Antibody variants against a cysteine-rich CPXCG protein

The target was a cysteine-rich CPXCG protein from Gammaproteobacteria: MNEERLDTRPIHCPYCNMPFELLVDASQGSHETWEDCPYCCAPIQLRIIVSPYDGELEDVLVGRDDEVL

The starting binder was an antibody Fv: VH: EVQLVQSGAEVKKPGASVKVSCKASGYTFELHPIHWVRQAPGQGLEWIGGIFPYNDLTYYRRKFQGRVTMTADTSTSTVYMELSSLRSEDTAVYYCARHLVGVYRSPGAFDYWGQGTLVTVSS VL: DVQVTQSPSSLSASVGDRVTITCRSSQSIPERYGRYRLSWYLHKPGKAPQLLIYDASTRASGVPDRFSGSGSGTDFTLTISSLQPEDFATYYCLQGRGTSFTFGQGTKVEIK

Folding the sequences together gives this model.
Amino acid sequence: MNEERLDTRPIHCPYCNMPFELLVDASQGSHETWEDCPYCCAPIQLRIIVSPYDGELEDVLVGRDDEVL
Amino acid sequence: EVQLVQSGAEVKKPGASVKVSCKASGYTFELHPIHWVRQAPGQGLEWIGGIFPYNDLTYYRRKFQGRVTMTADTSTSTVYMELSSLRSEDTAVYYCARHLVGVYRSPGAFDYWGQGTLVTVSS
Amino acid sequence: DVQVTQSPSSLSASVGDRVTITCRSSQSIPERYGRYRLSWYLHKPGKAPQLLIYDASTRASGVPDRFSGSGSGTDFTLTISSLQPEDFATYYCLQGRGTSFTFGQGTKVEIK
């Protein structure tokens, strides 16, 4: 229940192109995850890239479920 | 305030098609997917598929792939489900349901439902 | 190819009873930040289904607090703390991920 305390990153759904704020937990370091689009509900593949130097979120790679990120 | 109103009951013969409508009101139509769920006599609820009216993205349960078509008309805030090649086991009450949209993600739940449409398939 | 199984399939209970219904998924239900895409519905003959619980444990608007949901992983529970006359119905869980949705087979709660 700490969603409001996580970092957010604006992304576009690769299926419907709607923009939304993705919640990201950068404390895990770089990792792969997914999220269902808040609008079209399609499964979005995510690659979270965190700097090993300062632990800050560097990038979020976004793709459809059939893409390699 | 949110309402989903479905078309009336249908009686069909095997091999025919049926098209059920679901008119939405009280919310921004194109921003919520609409799902279709049926219940055959003596059976549980069965998810058929859904449509996101914003871009007409459709998703069908594999069992219905090739027999079901969902469309949306944003000008009338209405979705349609057409089921073809009807069989007696397609006799059921068909519901449309609105997908609950979340701020950060989809909760995967259906918050408002239509009243249901009985489709009877008999020889 | 996720299978969702409810137990029991039916039960008989009296007004005031505590009722517990279990929903089990053949695969761990995906979660992100402690949220599961598992919801519960009440369905009476001749009426539309009604959403009770979403995200496994969040009550929908207007749902009495005698309804509660819990669980994680593959096992989820709906609890009715004190059964009321209007609660005799069939209950369904729904598991969803992305655009794939599966109902449990249902649990009929009958008057004893």
């Amino acid at each position: 229940m700490n969603e409001e305390r996580l970092d957010t990153r604006p992304i576009h759904c690769p299926y419907c192109n709607m923009p939304f704020e993705l919640l990201v937990d950068a404390s895990q370091g770089s990792h792969e995850t997914w999220e269902d689009c808040p609008y079209c509900c399609a499964p979005i593949q995510l690659r979270i890239i965190v700097s090993p130097y300062d632990g800050e979120l560097e990038d979020v790679l976004v793709g459809r479920d059939d893409e390699v990120l | 305030e949110v309402q989903l109103v479905q078309s009336g009951a249908e009686v069909k013969k095997p091999g025919a098609s049926v098209k059920v409508s679901c008119k939405a009101s009280g919310y921004t139509f194109e921003l919520h997917p609409i799902h279709w769920v049926r219940q055959a006599p003596g059976q549980g609820l069965e998810w058929i598929g859904g449509i996101f009216p914003y871009n007409d993205l459709t998703y069908y349960r594999r069992k219905f792939q090739g027999r079901v078509t969902m469309t949306a008309d944003t000008s009338t805030s209405t979705v349609y489900m057409e089921l073809s090649s009807l069989r007696s086991e397609d006799t059921a009450v068909y519901y449309c349901a609105r997908h609950l949209v979340g701020v950060y993600r989809s909760p995967g739940a259906f918050d408002y439902w239509g009243q249901g449409t009985l489709v009877t398939v008999s020889s | 190819d996720v299978q969702v199984t409810q137990s029991p399939s039916s039960l008989s209970a009296s007004v005031g009873d505590r009722v517990t219904i279990t929903c089990r998924s053949s695969q761990s239900i995906p979660e992100r930040y402690g949220r599961y895409r598992l919801s519960w519905y009440l369905h009476k003959p001749g009426k539309a289904p009604q959403l009770l619980i979403y995200d496994a444990s969040t009550r929908a608007s207007g749902v009495p607090d005698r309804f509660s949901g819990s669980g994680s992983g593959t096992d989820f529970t709906l609890t009715i703390s004190s059964l009321q006359p209007e609660d005799f119905a069939t209950y369904y869980c729904l598991q969803g991920r992305g655009t794939s949705f599966t109902f449990g087979q249902g649990t009929k709660v009958e008057i004893k």

Numbering is sequential along each chain. Binder residues carry VH or VL, and residues without a chain label belong to the target.

The site had three main parts. VH CDR-H2 covered the region around C16, Y39 and C40, while CDR-H3 and VL CDR-L3 met at C41. An acidic stretch, E35 and D36, faced basic side chains from both chains, and the backbone of D36 paired with that of VH S106. VL CDR-L1 also lay across a hydrophobic surface that included L6, L23 and W34. All structures here were modeled, so every effect on binding is a prediction rather than a measurement.

The first candidate carried VH P33S and, benchmarked against the start, ranked far higher for predicted binding. The CDR-H1 proline had rested against Y39, whereas serine only grazed Y39 and C41. Contacts alone did not explain the gain, though removing the ring may have eased crowding or let the loop settle differently. This candidate became the current lead.

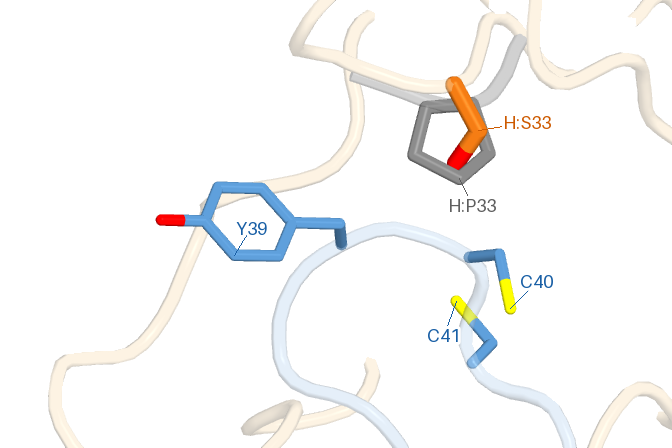
VH P33S is shown near Y39, C40 and C41, with the old side chain gray, the new one orange and target residues blue. These views use one predicted model apiece and draw its polar contacts as dashes; some don't hold up in repeat predictions, and the text doesn't count them.

Together, VH H99L and VL T99I were predicted to make binding much weaker. The leucine still touched C41, and the isoleucine still touched C41 and A42, but the backbone hydrogen bond between VH S106 and D36 disappeared. Replacing these polar side chains with hydrophobic ones may have shifted CDR-H3, although neither edit could be blamed alone. Both were dropped.

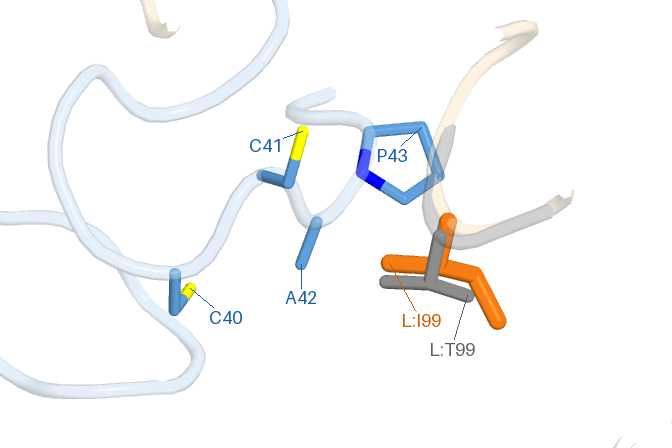
VL T99I is shown with target C40, C41, A42 and P43.

For VL Y33F with VL R37K, the computed outcome against the current lead was positive. Phenylalanine gave up the tyrosine's hydrogen bond to the D25 backbone but lay against L6, L23, V24 and D25, a largely nonpolar patch suited to a plain aromatic ring. Lysine preserved the salt bridge to D36, and VH R105 gained one to E35. The credit could not be divided, and both CDR-L1 edits were carried forward.

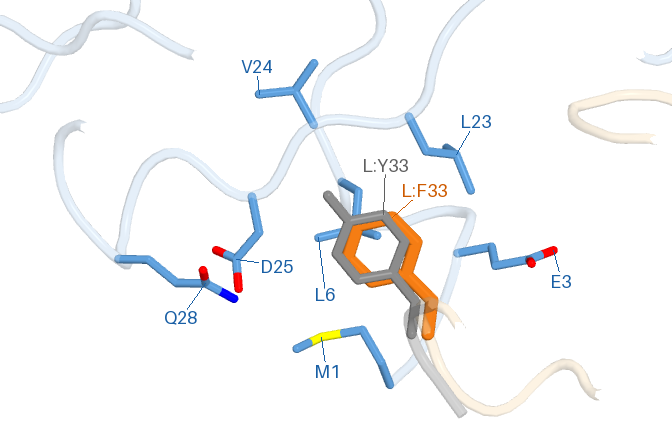
VL Y33F is shown with target L6, L23, V24 and D25.

Compared with the current lead, VH V101I ranked about equally for predicted binding. Both side chains sat against P38 and Y39, so the extra methyl group in CDR-H3 apparently found nothing useful to add. Valine stayed.

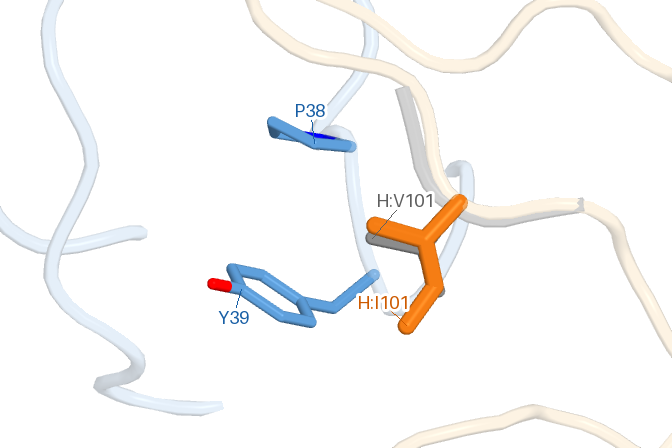
VH V101I is shown beside target P38 and Y39.

VH R105Q, also in CDR-H3, made little difference to modeled binding. Glutamine remained against E35 but lost the arginine's salt bridges to E3 and E35, while VL K37 picked up a bridge to E35. The arginine's charge therefore seemed dispensable, perhaps because other basic residues could serve this patch. The edit was not kept.

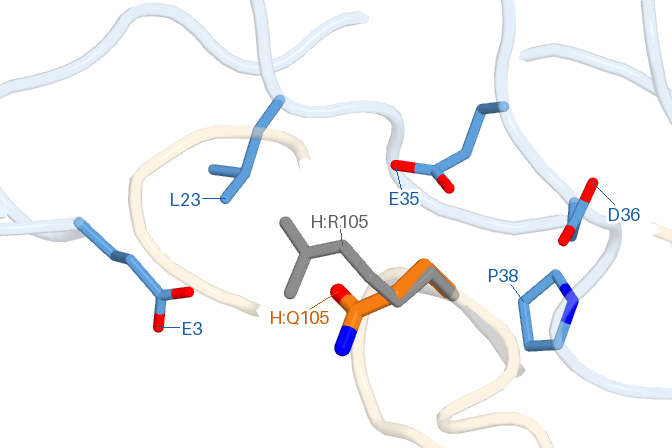
VH R105Q is shown with target E3, E35 and D36.

The computed result for VH H99F with VL G98Y was strongly negative. Phenylalanine kept the contact with C41 but could not reproduce the histidine's hydrogen bond to the Y39 backbone. In CDR-L3, tyrosine pressed against C41, A42 and P43, where glycine had made only glancing contact, and VL R32 lost its packing against W34. Lost polarity, added bulk or both could have been responsible, and neither edit was retained.

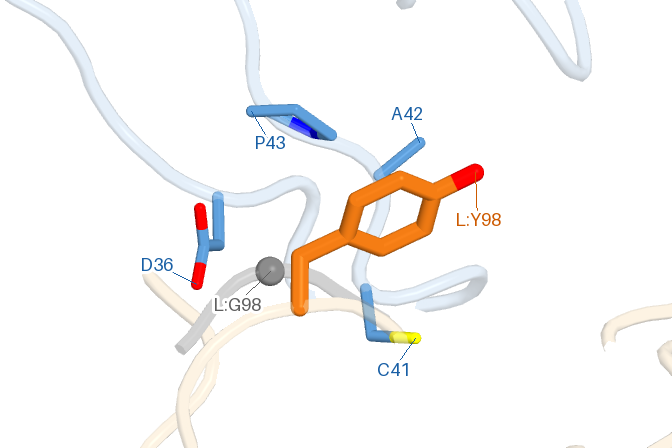
VL G98Y is shown with target D36, C41, A42 and P43.

VL G98D ranked about level with the current lead for predicted binding. The new residue touched P43 and made a backbone hydrogen bond to D36, but also put its negative charge close to that of D36. These effects may have cancelled, and glycine remained.

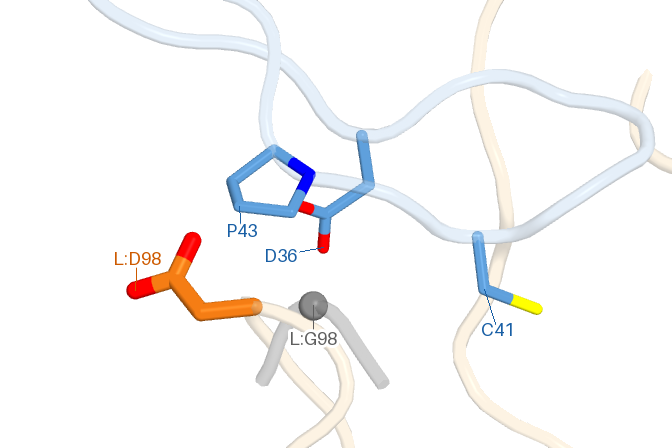
VL G98D is shown near target D36, C41 and P43.

VH R105H was predicted to make binding stronger. Histidine gave up the salt bridges to E3 and E35 and only brushed E35, D36 and P38. Around it, VH S106 settled against D36, and VL K37 and VL R97 against W34. The benefit may thus have come from how the neighbors sat, since simply removing arginine had not helped in the glutamine candidate. The histidine joined the current lead.

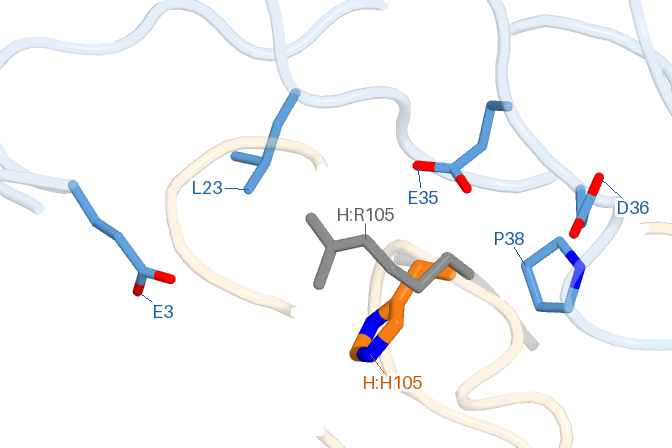
VH R105H is shown with target E3, E35, D36 and P38.

For VH N55D in CDR-H2, the computed effect on binding was negative. Aspartate stayed against C16 but lost the asparagine's hydrogen bond to the Y15 backbone, and farther away VL K37 and VL R97 came off W34. A negative charge may have been poorly tolerated beside this target loop. The edit was set aside.

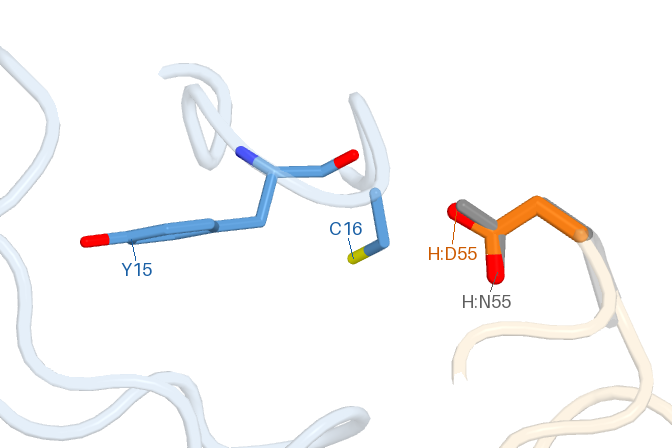
VH N55D is shown beside target Y15 and C16.

Benchmarked against the same lead, VH N55T ranked about equally for predicted binding. Threonine likewise kept C16 and lost the bond to Y15, with VH L57 moving onto Y15 and C16 in both candidates. That suggested the hydrogen bond was expendable and that aspartate's charge had been the more likely problem. Asparagine was retained.

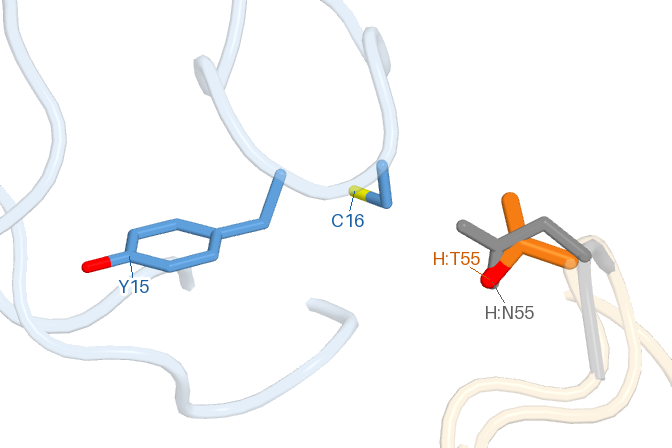
VH N55T is shown beside target Y15 and C16.

VL R97Q made modeled binding weaker. The CDR-L3 arginine had lain against W34 and D36 and formed a salt bridge with the latter, whereas glutamine held no lasting contact with the target. A long cationic side chain seemed well matched to this pairing of an aromatic ring and an acid, and arginine stayed.

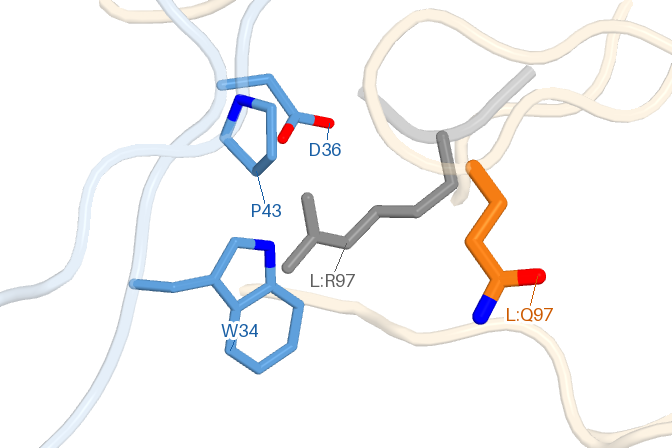
VL R97Q is shown with target W34, D36 and P43.

Computed against the current lead, VL G98S came out negative for binding. Serine kept the backbone hydrogen bond to D36, bonded to it through the hydroxyl as well, and touched P43. However, VL R97 lost its packing against W34 and D36 along with its salt bridge. The new contacts apparently came at the expense of more valuable ones next door, and the edit was dropped.

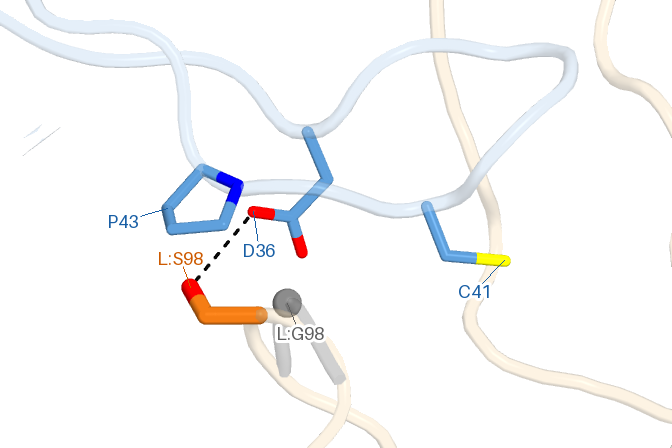
VL G98S is shown near target D36, C41 and P43.

The VL E31Y candidate ranked below the current lead for predicted binding. The CDR-L1 glutamate had only skimmed W34, and tyrosine found no stable partner. VL P30 and VL K37 both lost W34, and the backbone bond between VH S106 and D36 broke, suggesting an indirect effect on how the loops were seated. Glutamate was kept.

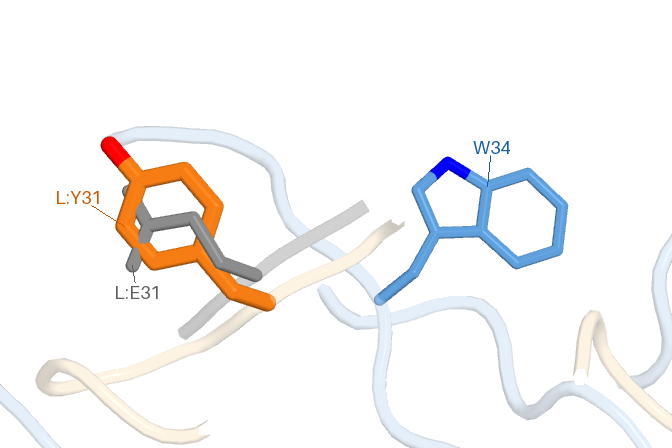
VL E31Y is shown beside target W34.

Combining VL F33Y with VL R97E was predicted to make binding much weaker. The restored tyrosine regained its hydrogen bond to the D25 backbone but lost V24. Glutamate abandoned the arginine's contacts with W34 and D36, plausibly repelled by the acid. That fitted the earlier glutamine result, although the share due to each edit was not isolated. Neither was carried forward.

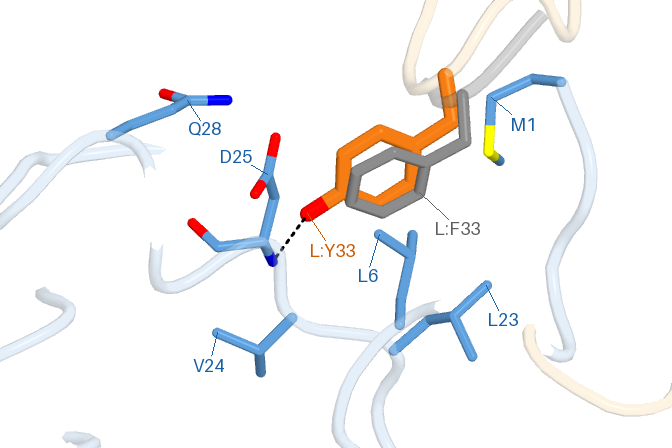
VL F33Y is shown with target M1, L6, L23, V24 and D25.

For VH S106E, the computed outcome against the current lead was strongly negative. The CDR-H3 serine had rested against D36 and paired with it backbone to backbone. Glutamate reached across D36, C37, P38 and C41 but lost that hydrogen bond, while VL R32 and VL K37 no longer lay against W34, nor VL R97 against D36. A longer, negatively charged side chain probably fitted poorly so near the acidic D36 and disturbed the surrounding loops. Serine stayed.

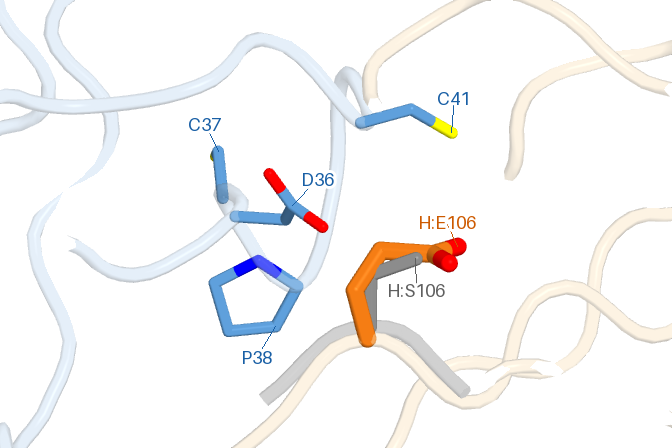
VH S106E is shown with target D36, C37, P38 and C41.

The best design overall carried VH P33S, VH R105H, VL Y33F and VL R37K. It ranked far above the start for predicted binding, with a confidently modeled interface, and had this sequence: VH: EVQLVQSGAEVKKPGASVKVSCKASGYTFELHSIHWVRQAPGQGLEWIGGIFPYNDLTYYRRKFQGRVTMTADTSTSTVYMELSSLRSEDTAVYYCARHLVGVYHSPGAFDYWGQGTLVTVSS VL: DVQVTQSPSSLSASVGDRVTITCRSSQSIPERFGRYKLSWYLHKPGKAPQLLIYDASTRASGVPDRFSGSGSGTDFTLTISSLQPEDFATYYCLQGRGTSFTFGQGTKVEIK

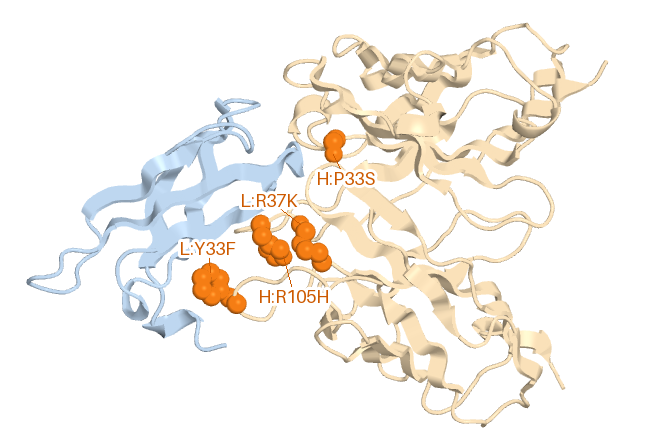
The whole final complex is shown with the target pale blue, the binder pale orange and side chains that differ from the start as orange spheres.

Overall, the predictions favored a binder that held W34 and D36 closely, with arginine at VL 97, a basic residue at VL 37 and the VH S106 backbone paired to D36. VL R32 and VL R35 supplied the charges facing E35 and E3. The hydrophobic surfaces were met by aromatic rings, with VL F33 over L6, L23 and V24, and VH F52 and VH Y54 around M18. Near C41, the preferred arrangement kept the polar VH H99 and VL T99, though both were changed only in paired edits.

The predictions also favored light contact from serine at VH 33 and histidine at VH 105, and tolerated isoleucine at VH 101 and threonine at VH 55. Nothing tried at VL 98 improved on glycine. They disfavored acidic side chains at VH 55 and VH 106, tyrosine at VL 31, and added contacts that cost VL R97 or VH S106 its hold on D36.